User: What surface of the target does this nanobody cover? The target is large ribosomal subunit protein uL23 from an unclassified Candidatus Dependentiae.

Target: MELNIYDIIKRPVITSKSIELYKKLGKITLEVHTSANKTMIKDAVEKIWAVKVAGVGVVNLEGKVKTFARRDFKSSDRKKAIITLKQGYKIEIPGMLETMGAVESAGVEKEDN

Starting nanobody: QVQLVESGGGLVQAGGSLRLSCAASGSDISNLIMGWYRQAPGKQRDFLAVINSYGNTDYADSVKGRFTISRDNAKNTAYLQMNSLKVEDTAVYYCAAKRDSEVRWSYWGQGTQVTVSS

Predicted complex (target, then binder):
């Protein structure tokens, strides 16, 4: 089964680290499908935002085991991608950054998100 | 809220050209990413072209070299120039728009029919 480009890229990741990377280095942090590879992520980003990608870094985030009512549960695995754009390209989300404080305060896991 | 209305569709012979227009209302498109899609009966909606607010473009391989997306922010309109049309280009064509912060398209037009006869 083939993933379409909108299944590959889920949403921008908004954390203190990702905002700093975006502001200082222009790097974009995205949550992506766990089965996506760097080539798939690059193609999707280029078609979603009409940009050229210079690099893709991936980070796999293993689900955590949590206990409730004497039963163990494992939260879902996740994957993040850190996107470096070619010179002369940018994705601008200043209004999103200004409104993202509520997402951070909603109990999103700590700064490694 | 942004509303999008496509126009310029119709019947054309293979090898011909059409220019589709996507007129926006309710908001200025100058900060929006605009895109074109098509859907043939019984098939999924297919990506064709995208243009960002800086004027950069990308295309599906199937239409690269034949189709050109453009925008005129003063007229609040996006365009799709379609050349060297083939029978397989027959579909309903949709315009879409979104902000940079969004992955998925927030706004869609109602579509315009393009029919290419052999």
């Amino acid at each position: 089964m083939e993933l379409n480009i909108y299944d590959i890229i889920k949403r921008p990741v908004i954390t203190s680290k990702s905002i700093e990377l975006y502001k200082k280095l222009g790097k974009i942090t995205l949550e992506v499908h766990t089965s996506a590879n760097k080539t798939m992520i690059k193609d999707a980003v280029e078609k979603i935002w009409a940009v050229k990608v210079a690099g893709v870094g991936v980070v796999n985030l293993e689900g955590k085991v949590k206990t409730f009512a004497r039963r163990d549960f494992k939260s879902s695995d996740r994957k993040k991608a850190i996107i470096t754009l070619k010179q002369g390209y940018k994705i601008e989300i200043p209004g999103m950054l200004e409104t993202m404080g509520a997402v951070e305060s909603a109990g999103v896991e700590k700064e490694d998100n | 809220q942004v509303q999008l209305v496509e126009s310029g569709g119709g019947l054309v012979q293979a090898g011909g050209s059409l220019r589709l227009s996507c007129a926006a209302s309710g908001s200025d498109i100058s900060n929006l990413i605009m895109g074109w899609y098509r859907q043939a009966p019984g098939k999924q909606r297919d990506f064709l072209a995208v243009i960002n607010s800086y004027g950069n473009t990308d295309y599906a391989d199937s239409v690269k070299g034949r189709f050109t997306i453009s925008r005129d922010n003063a007229k609040n309109t996006a365009y799709l120039q379609m050349n060297s049309l083939k029978v397989e280009d027959t579909a309903v064509y949709y315009c879409a728009a979104k902000r940079d912060s969004e992955v998925r398209w927030s706004y869609w037009g109602q579509g315009t029919q393009v029919t290419v006869s052999s």

Advisor: It covers a patch centred on a helix end and the following loop, from the target's Glu46 to Ala50, flanked by Tyr6 and Ile9 on one side and Tyr89 to Glu92 on the other. The binder's CDR2 lies over Ala50, CDR3 runs past Trp49, and framework residues meet Tyr6 and Lys47. Numbering is sequential along each chain, with no antibody scheme. All structures and outcomes here are computed, not measured.

User: What does N56Y do in CDR2?

Advisor: This variant is predicted to bind worse than the parent sequence, the best design so far. The binder's Asn56 rests against the target's Tyr89, and tyrosine does the same. The larger ring finds no new partner, though that alone does not explain the loss.

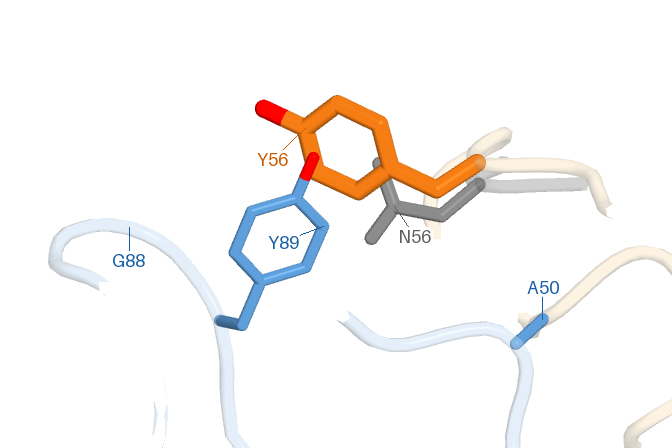
N56Y near the target's Ala50, Gly88 and Tyr89, with the old side chain gray, the new one orange and target residues blue. Each close-up shows one of several predicted models, with close polar atoms joined by dashes; the discussion ignores those that don't recur across predictions.

User: What about V50D, Y54N and R104I together?

Advisor: The set is predicted to be very damaging, and no reliable binding pose emerges. In the parent sequence, Val50 sits against the target's Lys47 and Ala50, Tyr54 lies on Lys90 and hydrogen-bonds to Glu92, and Arg104 bonds to the backbone of Tyr6. Burying an aspartate or shortening the other two side chains could each be costly.

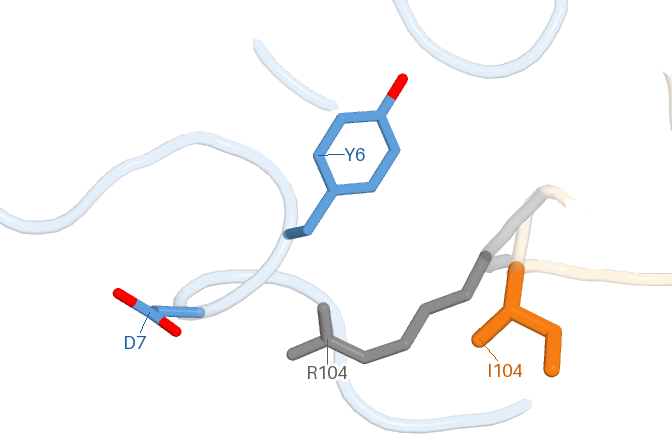
R104I laid onto the earlier pose, near the target's Tyr6 and Asp7.

User: And K98L alone, in CDR3?

Advisor: It is predicted to bind far worse, with no dependable pose. The binder's Lys98 leans on the target's Ile48 and hydrogen-bonds to its backbone. Leucine keeps the hydrocarbon but has no polar tip, which may suit it poorly to a spot beside exposed backbone.

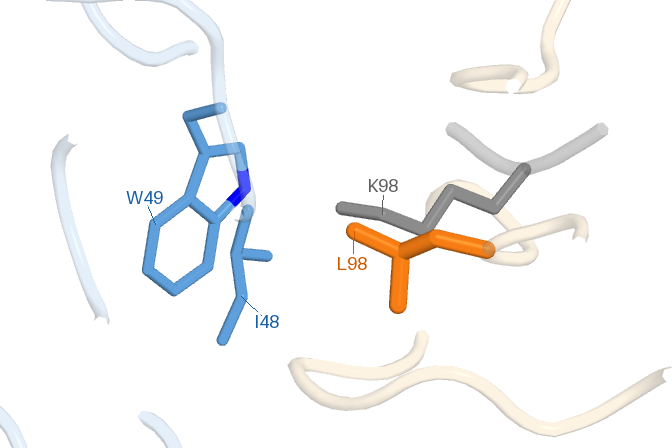
K98L beside the target's Ile48 and Trp49.

User: How do N56F, K98P and D100Y fare?

Advisor: Much worse binding is predicted, and the complex is uncertain. The swaps disturb the binder's contacts with the target's Tyr89 and Ile48, along with Asp100, which hydrogen-bonds through its backbone to Trp49 and also bonds to the backbone of Glu92. Proline might distort CDR3, but no swap can be singled out.

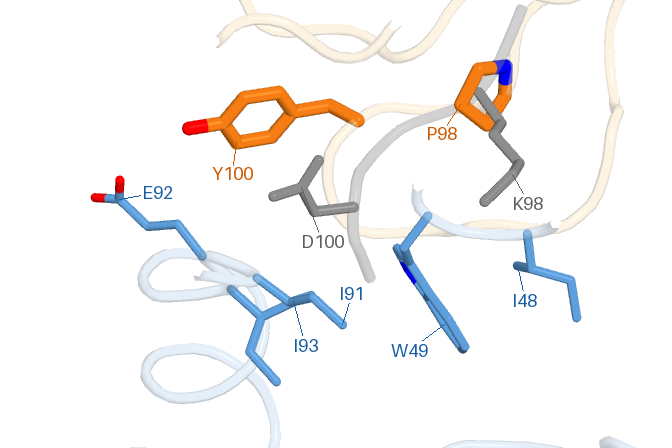
D100Y and K98P laid onto the earlier pose, near the target's Ile48, Trp49, Ile91 and Glu92.

User: What happens with E102Q?

Advisor: This swap is predicted to be tolerated, with essentially no change, so the parent sequence stays. Glutamate and glutamine both only graze the target's Ile48 and Trp49, suggesting that this CDR3 charge matters little.

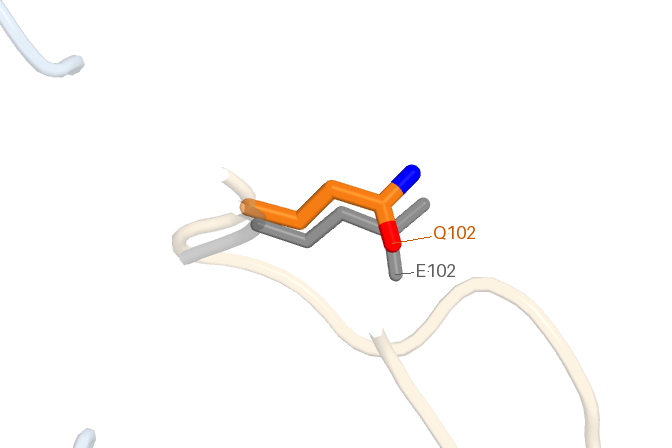
E102Q, with no target residue close enough to be drawn.

User: What about N52F, Y59R and S101D?

Advisor: Together they are predicted to be severely damaging, leaving no credible pose. The binder's Asn52 hydrogen-bonds to the backbone of the target's Trp49 and Ala50, which a phenylalanine side chain cannot do. Tyr59 and Ser101 hardly reach the target, so position 52 is the natural suspect, though it is not isolated.

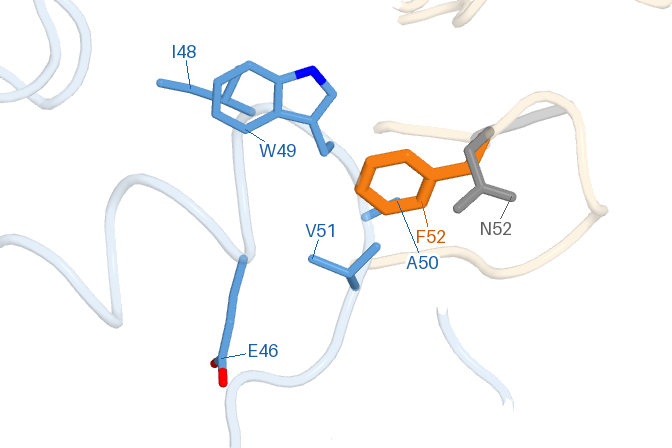
N52F laid onto the earlier pose, near the target's Trp49, Ala50 and Val51.

User: And Y59R with E102D and W105G?

Advisor: That variant is predicted to bind far worse, and its placement is unresolved. Of the three original residues, only Trp105 makes substantial contact, packing on the target's Tyr6 and hydrogen-bonding to it. Glycine removes that side chain and may loosen CDR3, but the other swaps could contribute.

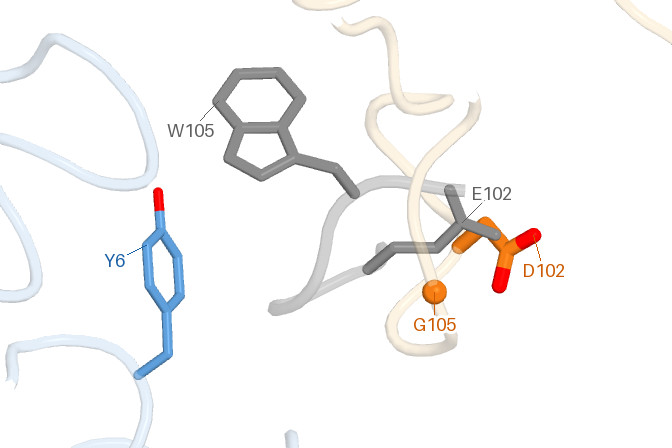
E102D and W105G laid onto the earlier pose, near the target's Tyr6.

User: What do N52R, D100Y and R104Y do?

Advisor: They are predicted to be highly damaging, with no trustworthy pose. All three replace binder residues that hydrogen-bond to target backbone, at Trp49 and Ala50, Glu92 and Tyr6 respectively. Such bonds need precise reach, which differently shaped side chains may not reproduce.

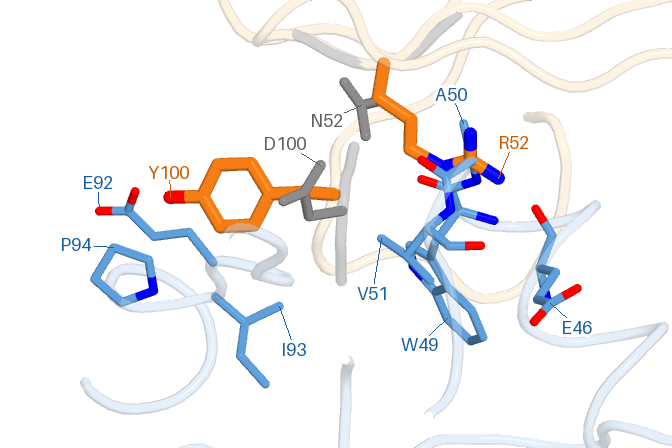
D100Y and N52R laid onto the earlier pose, near the target's Trp49, Ala50 and Glu92.

User: How about I33N, K98R and D100H?

Advisor: Far worse binding is predicted, without a settled pose. Ile33 in CDR1 gives the target's Trp49 a nonpolar neighbour, a role asparagine probably fills poorly. Arginine keeps the charge beside Ile48 but has a bulkier tip, and histidine alters the contact with Glu92. Their effects cannot be separated.

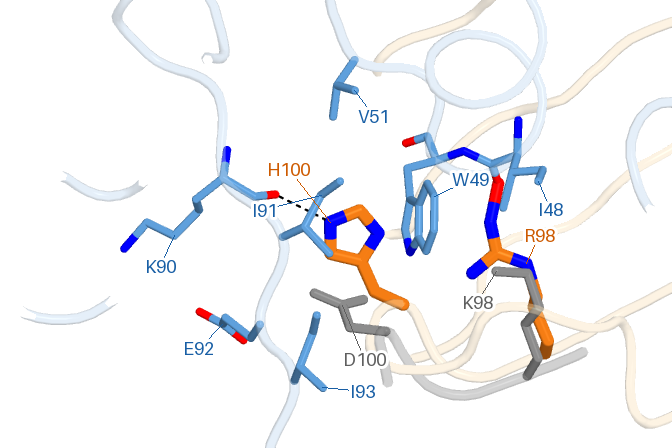
D100H and K98R near the target's Ile48, Trp49 and Glu92.

User: And I51W, N52F and D100H?

Advisor: This combination is predicted to bind much worse and yields no convincing complex. The binder's Ile51 only brushes the target's Ala50, so tryptophan might act by crowding CDR2 itself. The side chains of Asn52 and Asp100, both bonded to target backbone, are replaced too.

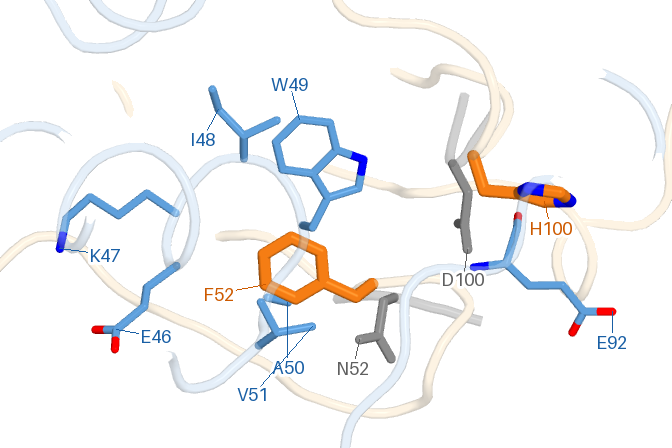
D100H and N52F laid onto the earlier pose, near the target's Trp49, Ala50 and Glu92.

User: What does W105Y do by itself?

Advisor: It is predicted to bind better and becomes the parent sequence. Tyrosine still packs on the target's Tyr6, but the tryptophan's hydrogen bond disappears, as does the one from the binder's Lys98 to Ile48. Neither bond appears essential. A smaller ring may fit more easily, although the contacts do not explain the gain.

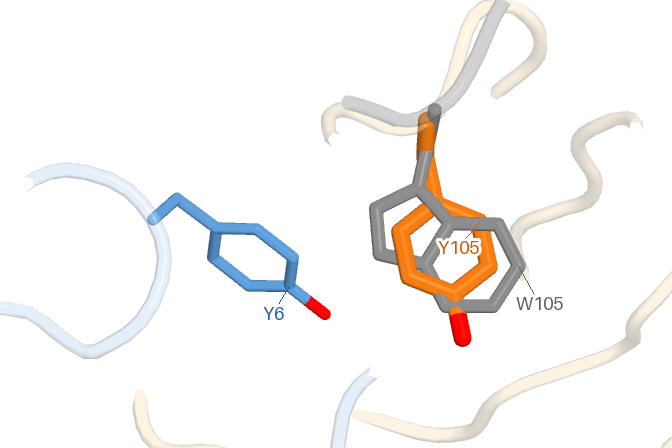
W105Y beside the target's Tyr6.

User: On that background, what about N56Y, D58R and S101D?

Advisor: The variant is predicted to bind worse, and in a different pose. The binder's Asp58 forms a salt bridge with the target's Lys47, despite lying near the like-charged Glu46, whereas Arg58 ends up against Tyr6 and Ile48. Position 56 moves from Tyr89 to Arg11 and Pro12, and position 101 leaves Pro94 to graze the target's His33. Reversing the charge beside Lys47 plausibly encourages the shift.

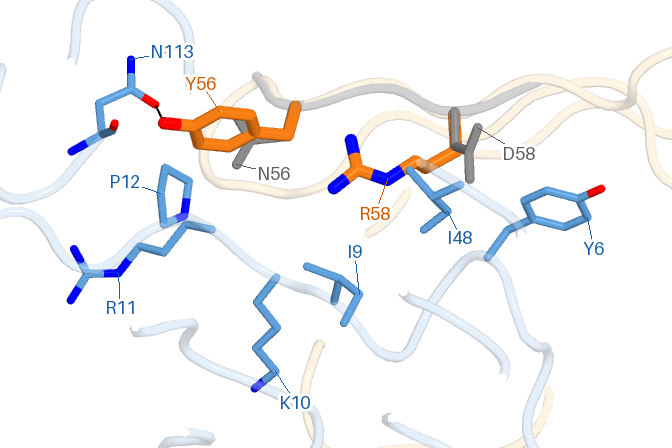
D58R and N56Y with the old binder laid onto the new pose, near the target's Tyr6, Arg11, Pro12 and Ile48.

User: And N52D, Y59H and S101G?

Advisor: These swaps are predicted to be very damaging. Asp52 still touches the target's Ala50 but loses both backbone hydrogen bonds, perhaps because aspartate cannot donate one as asparagine does. Gly101 no longer packs on Pro94, while His59 stays peripheral. The binder also loses the Tyr54 contact with Lys90, the Lys98 contact with Ile48 and the Asp100 bond to Trp49.

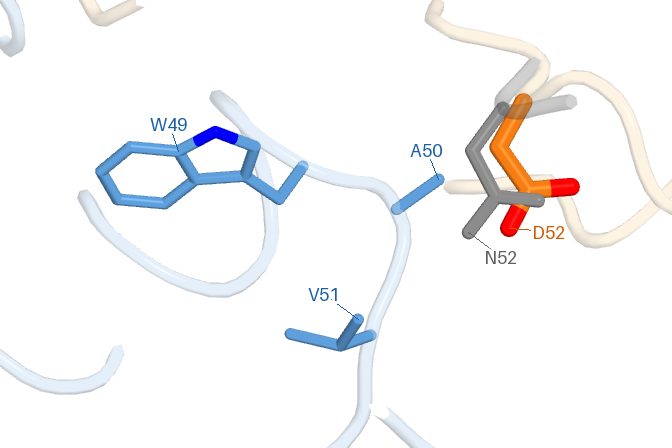
N52D beside the target's Trp49, Ala50 and Val51.

User: What about I51L, N52T and T57E?

Advisor: The variant is predicted to bind far worse, with no reliable pose. The binder's positions 51 and 57 scarcely touch the target's Ala50. Threonine at 52 is polar but shorter and branched, so it may miss the backbone that asparagine reaches.

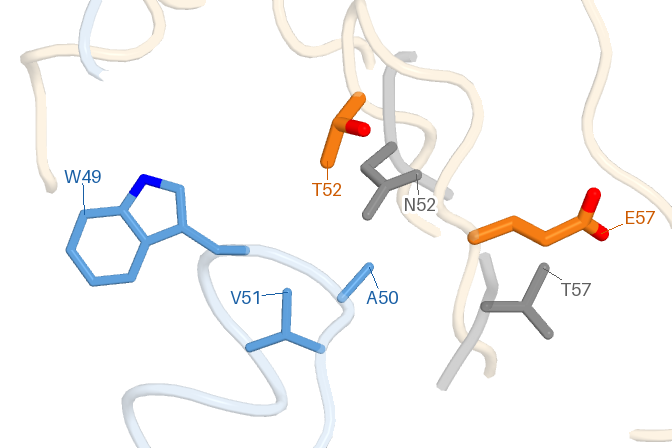
N52T and T57E near the target's Trp49, Ala50 and Val51.

User: How do I33T, D100E and Y105F compare?

Advisor: They are predicted to bind much worse than the parent sequence. Thr33 gives up the packing on the target's Trp49, and Glu100 keeps its backbone bond to Trp49 but loses Glu92. Phe105 still lies on Tyr6. The binder's Lys98 regains its bond to Ile48, which apparently cannot offset the losses.

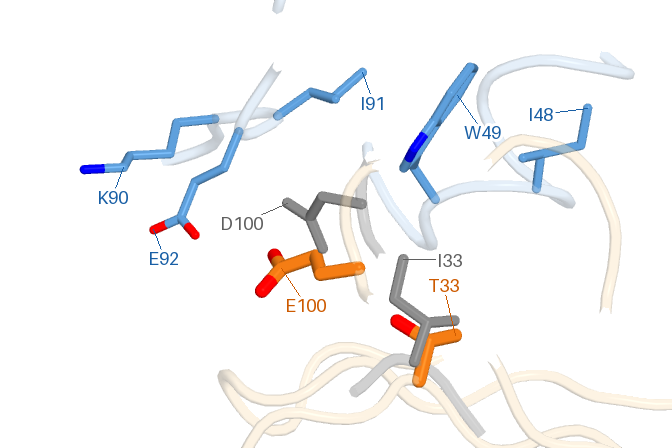
D100E and I33T near the target's Ile48, Trp49 and Glu92.

User: And N52I, K98Y and D100H?

Advisor: The trio is predicted to be severely damaging, and the pose is uncertain. Isoleucine's side chain cannot bond to the backbone of the target's Trp49 and Ala50, tyrosine may crowd Ile48, and histidine changes what faces Glu92. Any of these could contribute.

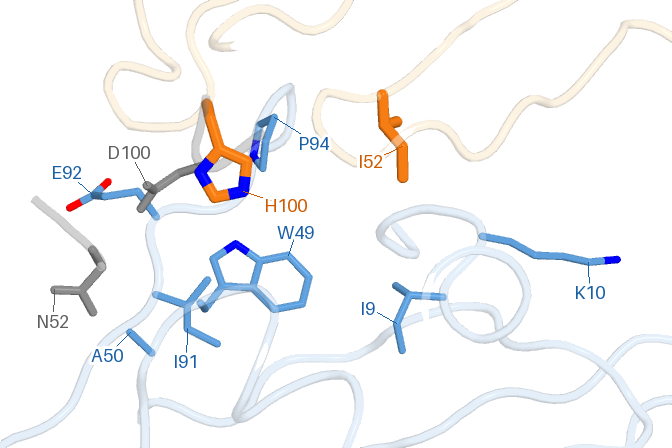
D100H and N52I near the target's Trp49, Ala50 and Glu92.

User: What do K98H, D100Y and Y105A do?

Advisor: This set is predicted to be advantageous and becomes the parent sequence. His98 packs on the target's Ile48 and restores the hydrogen bond to its backbone. Tyr100 keeps the backbone bond to Trp49 and trades the Glu92 contacts for packing on Trp49 and Ile91, while Ala105 nearly lets go of Tyr6. Covering that nonpolar surface may outweigh the losses, but no swap earns the credit alone. D100Y also appears in two much poorer variants, so its company seems to matter.

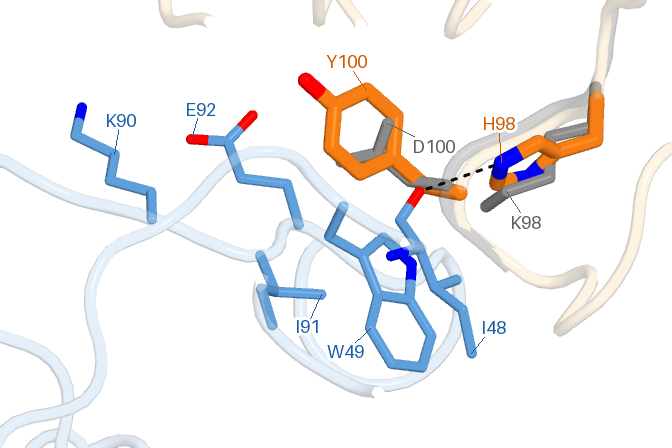
D100Y and K98H near the target's Ile48, Trp49, Ile91 and Glu92.

User: What about N31G in CDR1?

Advisor: It is predicted to be tolerated, binding about the same, and is not carried forward. Neither asparagine nor glycine makes lasting contact with the target here.

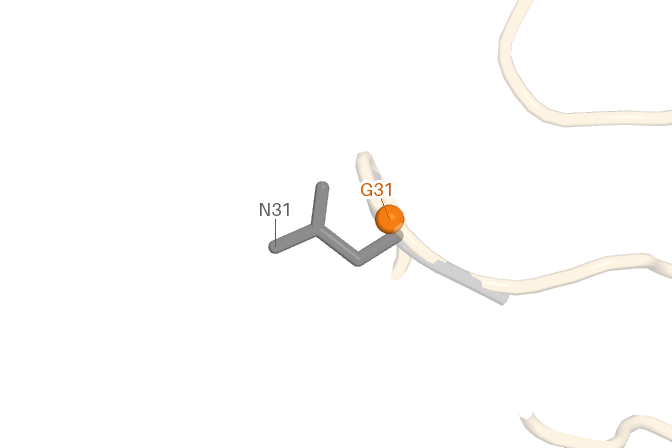
N31G, with no target residue close enough to be drawn.

User: Which design is best overall?

Advisor: The one carrying K98H, D100Y and W105A relative to the start. It is predicted to bind far better than the starting nanobody, with moderate confidence in the modelled interface.

Final sequence: QVQLVESGGGLVQAGGSLRLSCAASGSDISNLIMGWYRQAPGKQRDFLAVINSYGNTDYADSVKGRFTISRDNAKNTAYLQMNSLKVEDTAVYYCAAHRYSEVRASYWGQGTQVTVSS

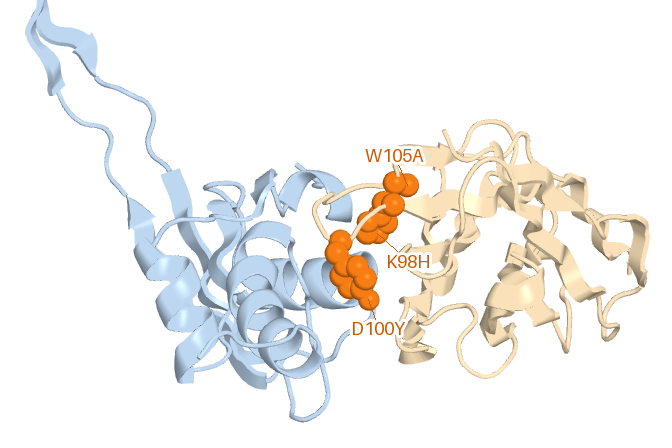
The final complex, with the target pale blue, the binder pale orange and side chains that differ from the start as orange spheres.

User: So what does this target want from a binder?

Advisor: The predictions favor nonpolar cover for the target's Trp49, supplied by the binder's Ile33, Tyr100 and Val103, with Tyr100 also reaching Ile91. They favor well-fitted polar partners for the neighbouring target backbone: histidine at binder position 98 for Ile48, and asparagine at 52 for Trp49 and Ala50. Every variant replacing Asn52 is predicted to bind far worse, although each carries other swaps.

Around that centre, the best design keeps Val50, Phe47 and Asp58 against the target's Lys47, Tyr54 against Lys90 and Glu92, and Tyr37 and Arg104 on Tyr6. Binder position 105 need not be large, at least alongside His98 and Tyr100, and positions 31 and 102 accept the swaps tried singly. The predictions argue against leucine at 98 and tyrosine at 56 and, less directly, against a polar residue at 33 or a positive charge at 58.